The target is the putative hemin import ATP-binding protein HrtA.

Target sequence: MSNLIFDSVTKIFGEGGSKYVALENINFEAESGQLILVVGPSGSGKTTFLTIAGGLQTPTNGDVKINDSTINSLSKKQQTKLRLEKIGFILQSYNLVPFLTVEEQFKFVDKLKKQNLTEQKLHELLSDLGLLELLKKYPNQLSGGQKQRVAIARALYTDPDYILADEPTAALDTDRSMKVIELLRDLAHKRNKIIIVVTHDLRLKDMADKVYQIIDGKMTILEK

Starting minibinder sequence: MTEKQFKKEVKLLVKFGKEQLKKLGVEKKDIKKIDDDDESQALAALQFIPKNEKPNKEIKKIFE

The predicted pose of the binder on its target:
Amino acid sequence: MSNLIFDSVTKIFGEGGSKYVALENINFEAESGQLILVVGPSGSGKTTFLTIAGGLQTPTNGDVKINDSTINSLSKKQQTKLRLEKIGFILQSYNLVPFLTVEEQFKFVDKLKKQNLTEQKLHELLSDLGLLELLKKYPNQLSGGQKQRVAIARALYTDPDYILADEPTAALDTDRSMKVIELLRDLAHKRNKIIIVVTHDLRLKDMADKVYQIIDGKMTILEK
Amino acid sequence: MTEKQFKKEVKLLVKFGKEQLKKLGVEKKDIKKIDDDDESQALAALQFIPKNEKPNKEIKKIFE
Repeated sequence: MSNLIFDSVTKIFGEGGSKYVALENINFEAESGQLILVVGPSGSGKTTFLTIAGGLQTPTNGDVKINDSTINSLSKKQQTKLRLEKIGFILQSYNLVPFLTVEEQFKFVDKLKKQNLTEQKLHELLSDLGLLELLKKYPNQLSGGQKQRVAIARALYTDPDYILADEPTAALDTDRSMKVIELLRDLAHKRNKIIIVVTHDLRLKDMADKVYQIIDGKMTILEK
Repeated sequence: MTEKQFKKEVKLLVKFGKEQLKKLGVEKKDIKKIDDDDESQALAALQFIPKNEKPNKEIKKIFE
């Protein structure tokens, strides 16, 4: 069972008179098998929260724990290994290599990380996402939804315990946004992953296992 | 792709990823902790391109 915990996390940017409190005393908890939304308006601290959760930015105070390890206490080499092995990212935007086929997207990942899903497990993932018949196609031959499912598969191919998604539905209408979030929830449940989606879209809140709200750097849990 | 070519491509991806982290507001001190050959950052760099930007020619070179 995997977990991710923020314990009294504060993040302050700048020095002297131009300090800005991006996150103030954040408490957060996620466990395996959960899709969690962190919702908030632009400038609320959502991206700061996600970069700290991903080990890309150091909190000013407080601790971020993955299972029994406090990320901030790990060496630089240990943090790199943690990100490579345990953390997957799904980002909004232009993220498939246009001159590689669908199958070649995964072969490129093999060049960066050696121990990914087995061939059988990748086949199952691609089947679940409806991508098996698309392996020889290039991104310009795919629908927007198919491109998104390839990007999701690529993030899962490294077999992470934690998937962090930054506005993965921001370019989509409501119906398509709900389908993507439902897909991520089903993957979190089926594959026992922690999936955290930061978004400004409150309409998605009923689809998650937990919802946190972040406003002006302060986080609260929302009751469903 | 040779090992030398692969290592060069990883460094280009990490460089691009660091620029994207700066745009996301990550502090310089945290960016400096990322080694030039950080494979985790190279992997993440494929997904950092903002919605309204096109891939630059350095990214395209990785796939040539």

All structures here are predicted, and every binding outcome is computed from them rather than measured.

## Variant 1: E27→Q

What does E27→Q do in the loop after the binder's first helix?

The variant is predicted to bind more weakly than the start, which remains the baseline, the best design so far. Binder E27 forms a salt bridge with target K11, rests against target F13 and makes a backbone hydrogen bond to target Q57. With glutamine, the binder cannot be placed reliably. Glutamine is similar in size but neutral, which suggests that the charge matters.

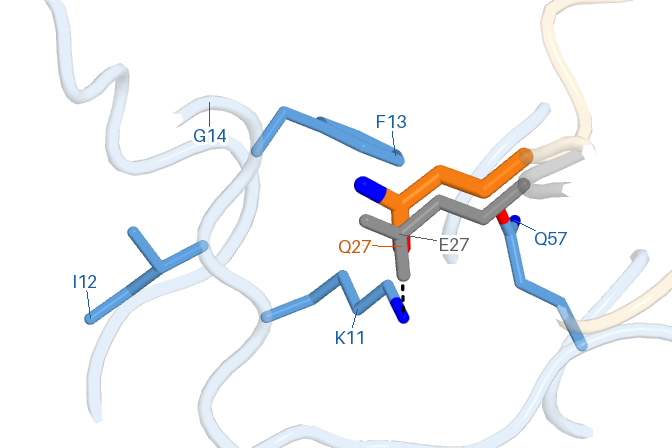
E27→Q, with the old side chain in gray, the new one in orange and target residues, including K11, F13 and Q57, in blue. The close-ups each come from a single predicted structure, whose polar contacts are dashed; the text goes by what most predictions agree on, which may be fewer bonds.

## Variant 2: E27→Y

How does an aromatic ring fare at the same position, with E27→Y?

A weaker binder is expected, so E27 stays. The binder's placement is again too uncertain to reveal new contacts. Tyrosine could in principle stack on target F13, but like glutamine it offers target K11 no negative charge, a likely reason for both results.

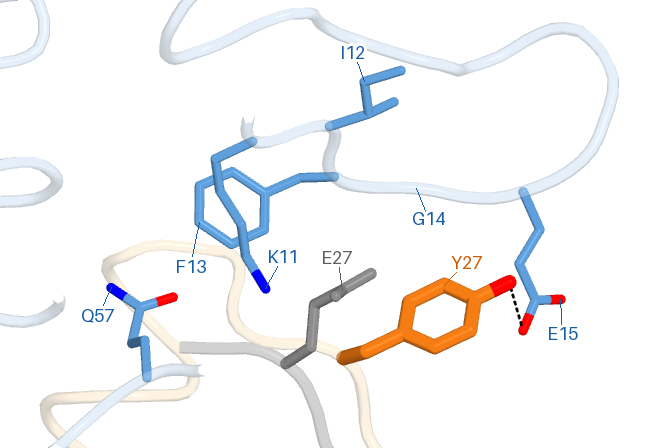
E27→Y beside target K11, F13, E15 and Q57.

## Variant 3: E9→L

What follows from E9→L in the binder's first helix?

The modelled interface improves, and this variant becomes the baseline. The glutamate has no consistent partner on the target, whereas leucine lies against target F108. An aromatic ring suits a nonpolar neighbor, so the gain probably comes from burying more hydrophobic surface.

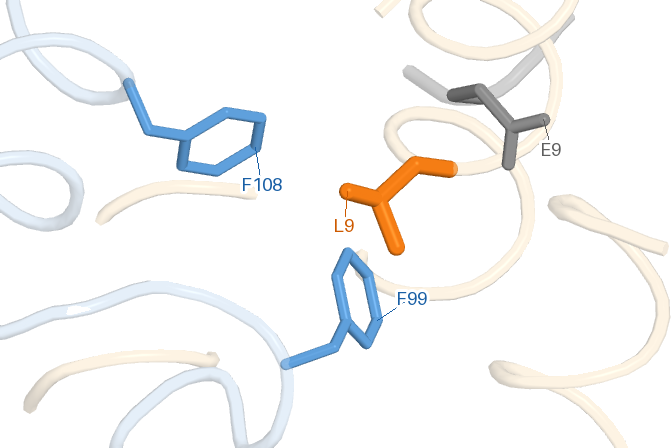
E9→L with target F99 and F108.

## Variant 4: A44→L

What happens when A44→L enlarges a side chain in the binder's third helix?

The variant is predicted to bind more tightly, and L44 joins L9 in the baseline. Alanine sits against target F89, while leucine only grazes target L56, so the local contacts do not explain the gain. Elsewhere, binder E3 gains a salt bridge to target K111, binder L9 reaches target V97, and binder D36 replaces D35 as the partner of target K76. Binder K33 and D38 lose hydrogen bonds. The larger side chain may seat the binder a little differently.

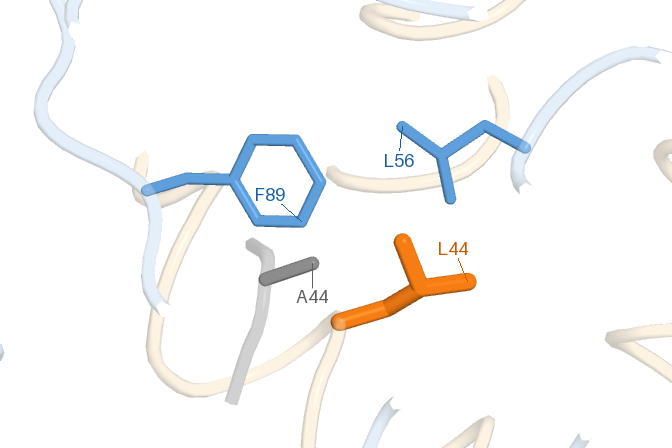
A44→L near target L56 and F89.

## Variant 5: K51→R

Does K51→R, in the loop after the binder's third helix, alter the prediction?

Predicted binding is about the same, and the baseline keeps K51. Lysine touches target S93, and arginine extends that contact to target N95. The charge is conserved, and the extra reach along this polar loop appears to add little.

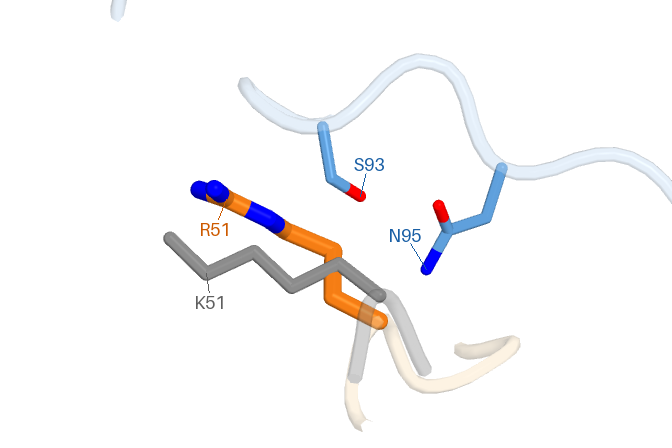
K51→R alongside target S93 and N95.

## Variant 6: G25→Q

What comes of adding a side chain with G25→Q, just after the binder's first helix?

The modelled interface holds level, so the edit is not kept. Glycine brushes target F13 and Q57, while glutamine makes a backbone hydrogen bond to that same Q57. The new side chain seems to find little to do.

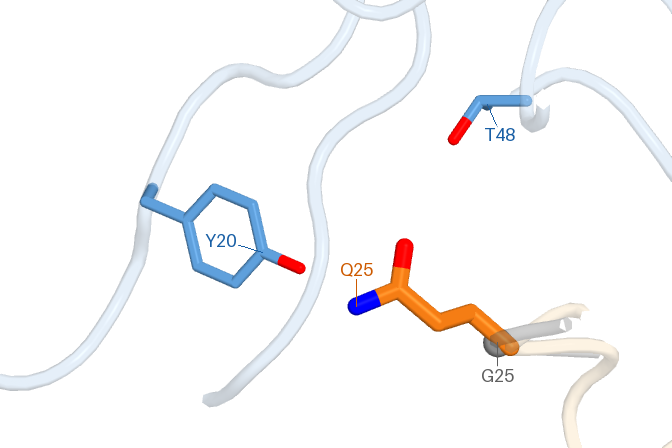
G25→Q with target Y20 and T48.

## Variant 7: F6→L

How does the binder respond to F6→L in its first helix?

It is expected to bind about as well as the baseline, which retains F6. Phenylalanine lies across target F108, K111 and L112, and leucine keeps only the K111 contact. Binder E3 loses its salt bridge and binder L9 leaves target V97, while binder D38 regains its hydrogen bond to target T80. Such shifts may offset one another.

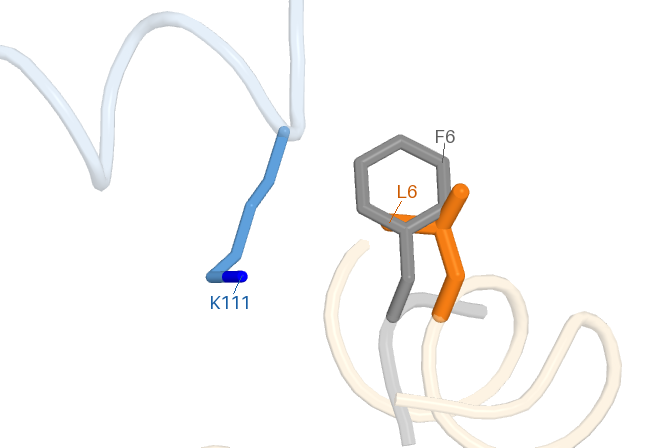
F6→L beside target K111, with the old binder laid onto the new pose.

## Variant 8: K33→R

What is the effect of K33→R in the binder's second helix?

Little changes in predicted binding, and K33 stays. Lysine's hydrogen bond to target T58 gives way to arginine's bonds to target Q79 and the backbone of target G55. Arginine also comes close to the positive charge of target R83, and that repulsion may cancel the benefit.

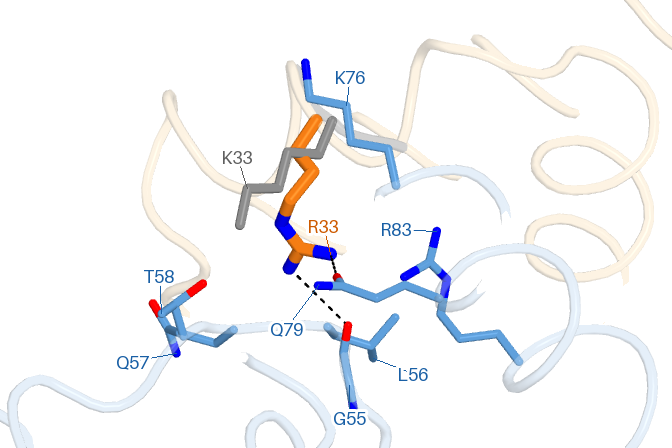
K33→R among target G55, T58, Q79 and R83.

## Variant 9: P50→S

What does P50→S do in the loop after the binder's third helix?

The modelled interface neither improves nor deteriorates appreciably, so proline remains. Binder P50 has a backbone hydrogen bond to target N95, which serine merely skims. Farther away, binder F6 leaves target F108, while binder M1 and L13 pick up target K111 and L112, respectively. Proline's rigidity appears dispensable here.

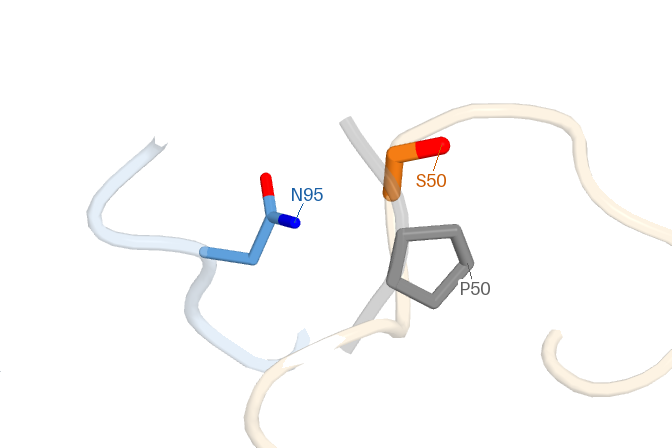
P50→S next to target N95.

## Variant 10: N56→E

How does a negative charge fare in the binder's fourth helix, with N56→E?

Expected binding is essentially unchanged, and the edit is set aside. Asparagine lightly touches target P98 and F99, while glutamate settles more closely against P98. Neither of these nonpolar residues can pair with a charge, which may be why the closer contact earns nothing.

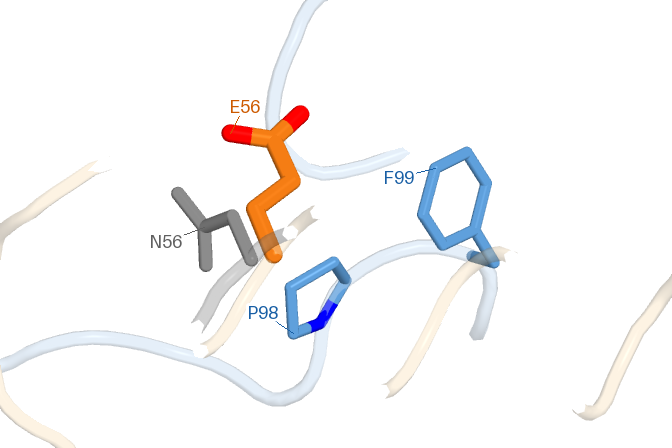
N56→E near target P98 and F99.

## Variant 11: K60→A

What happens when K60→A shortens a side chain in the binder's fourth helix?

The variant is predicted to bind about as tightly as the baseline, which keeps K60. Both lysine and alanine contact target F99, so that contact apparently needs no long side chain. Binder K51 slips away from target S93 at no evident cost.

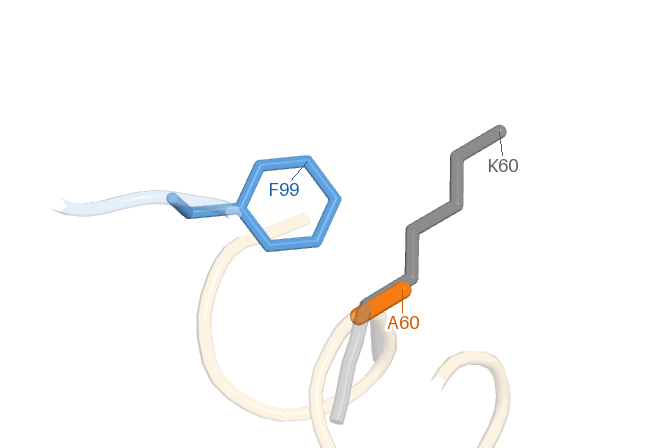
K60→A beside target F99.

## Variant 12: P55→L

What results from P55→L, early in the binder's fourth helix?

A much stronger binder is expected, and L55 is carried forward with L9 and L44. Direct contacts do not account for so large a gain: proline has no steady partner, and leucine only just reaches target N95. Elsewhere, binder L43 meets target T158 and binder K51 gains a backbone hydrogen bond to target S93, while contacts with target V97, K76 and L112 are lost. Proline restricts the backbone and lacks an amide hydrogen, so replacing it may let the helix and preceding loop settle more favorably.

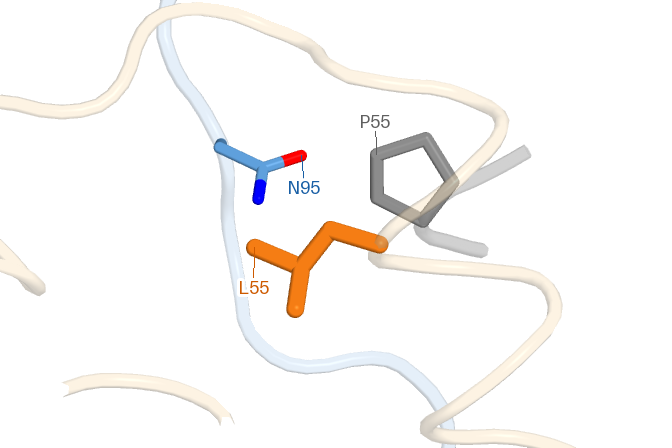
P55→L with target N95.

## Variant 13: L9→M

How does L9→M, in the binder's first helix, compare with this baseline?

The two are on a par in predicted binding, so L9 stays. Methionine preserves leucine's contact with target F108 and adds target V97. Either nonpolar side chain seems able to cover the ring, which the original glutamate does not do.

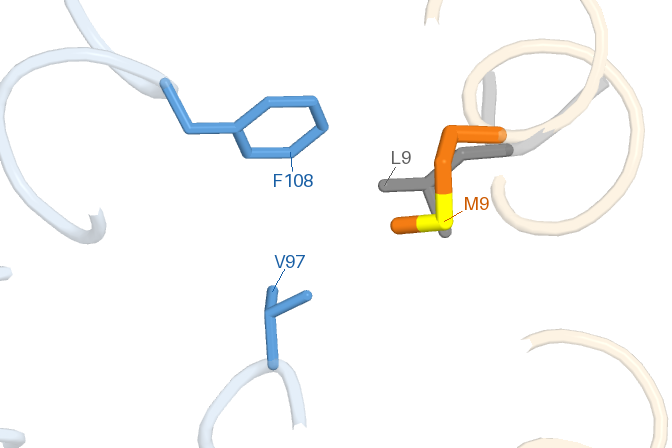
L9→M near target V97 and F108.

## Variant 14: F6→Y

What does adding a hydroxyl with F6→Y do in the binder's first helix?

The modelled interface is about as good as before, and F6 is retained. Tyrosine keeps the contacts with target F108, K111 and L112 and adds a hydrogen bond to the K111 backbone. That bond may simply replace one with water. Phenylalanine, leucine and tyrosine all appear acceptable here.

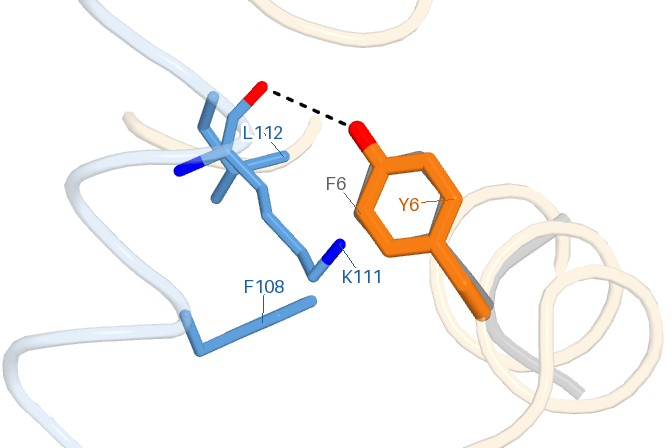
F6→Y with target F108, K111 and L112.

## Variant 15: P50→S

With L55 now in the binder, what does the loop edit P50→S do?

Predicted binding again stays level, and P50 remains. In this baseline proline rests on target L91, whereas serine makes only glancing contact with target L91, S93 and N95. Binder F48 moves from target L56 and F89 onto L91, perhaps making up for the loss.

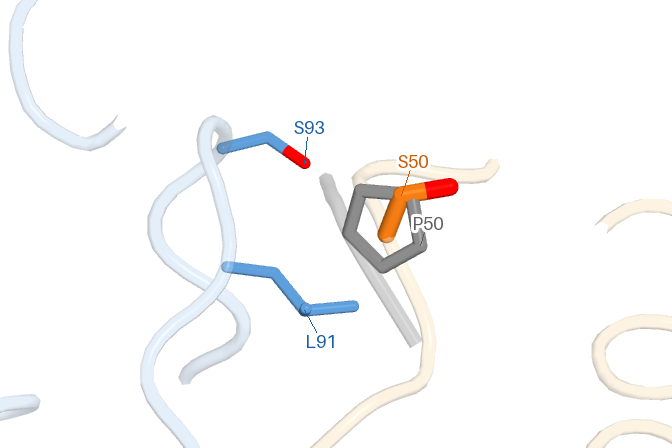
P50→S beside target L91 and S93.

## Variant 16: F48→Y

What follows when F48→Y adds a hydroxyl in the binder's third helix?

The modelled interface deteriorates, so the baseline keeps F48. Both rings lie against target L56 and F89, but a hydroxyl may be costly to bury among such nonpolar neighbors. The binder's first helix and the residue at its tip also shift: M1, F6 and L13 all leave target F108, with M1 moving to target K111 and L13 to target L112.

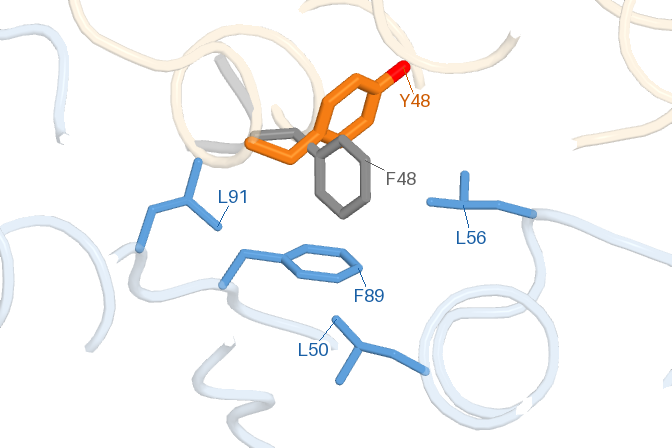
F48→Y among target L50, L56, F89 and L91.

## Variant 17: L44→A

What happens if L44→A restores alanine in the binder's third helix?

The variant is predicted to bind more weakly, and L44 stays. In this baseline leucine spans target L56 and F89, while alanine reaches only F89. Binder M1, F6 and L13 again lose target F108. Together with variant 4, this suggests that nonpolar bulk at position 44 helps seat the binder.

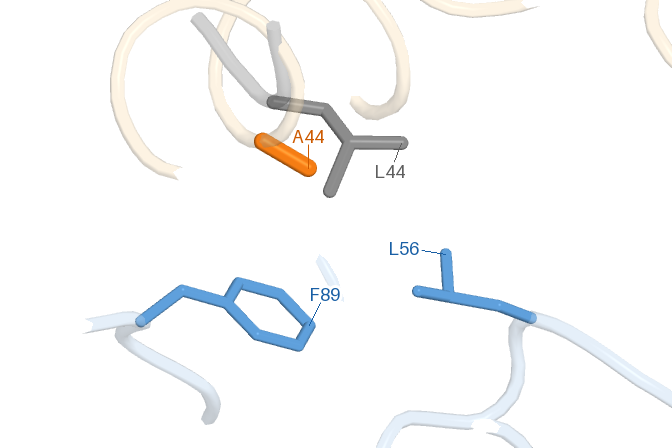
L44→A next to target L56 and F89.

## Variant 18: K60→E

Does reversing a charge with K60→E, in the binder's fourth helix, alter the prediction?

Expected binding is much the same, and the edit is not kept. Glutamate touches target F99 just as lysine does. With alanine also tolerated, charge seems unimportant at this position.

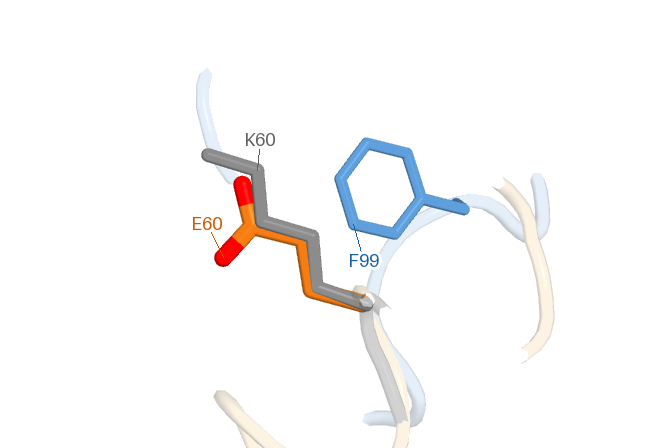
K60→E alongside target F99.

## The best design

The best design carries E9→L/A44→L/P55→L and is predicted to bind far more tightly than the start, with a confidently modelled interface.

Final sequence: MTEKQFKKLVKLLVKFGKEQLKKLGVEKKDIKKIDDDDESQALLALQFIPKNEKLNKEIKKIFE

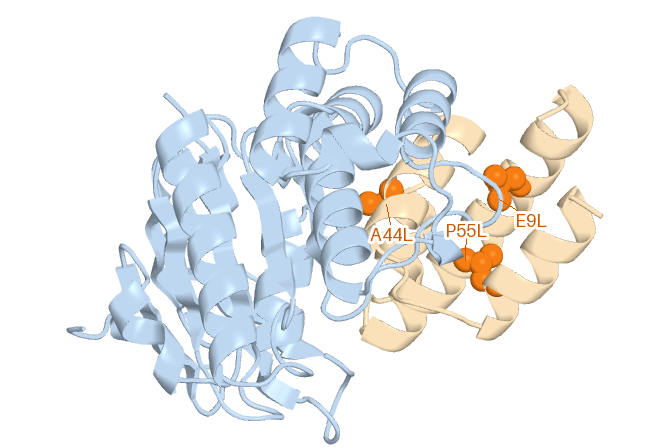
The whole final complex, with the target in pale blue, the binder in pale orange and the side chains that differ from the start as orange spheres.

## What HrtA wants from a binder

The predictions favor nonpolar side chains on two patches of the target. One centers on target L56 and F89, covered by binder L21, L44 and F48. Here leucine is preferred to alanine at 44, and phenylalanine to tyrosine at 48. The other surrounds target F108 and L112, covered by binder F6, L9, L13, L43 and L46. Leucine or methionine suits position 9, and position 6 accepts leucine or either ring tested.

Among the polar contacts, the predictions favor keeping glutamate at binder position 27, opposite target K11. Binder D30, D35 and Q47 also make polar contacts, though no variant tests them. Leucine in place of proline at binder position 55 gives the largest predicted gain, probably through its effect on the backbone.

The choices to avoid in the binder are loss of the negative charge at 27, glutamate at 9, alanine at 44, a hydroxyl on the ring at 48 and proline at 55. The edits tried at 25, 33, 50, 51, 56 and 60 leave predicted binding about the same, even when they add a contact or a hydrogen bond.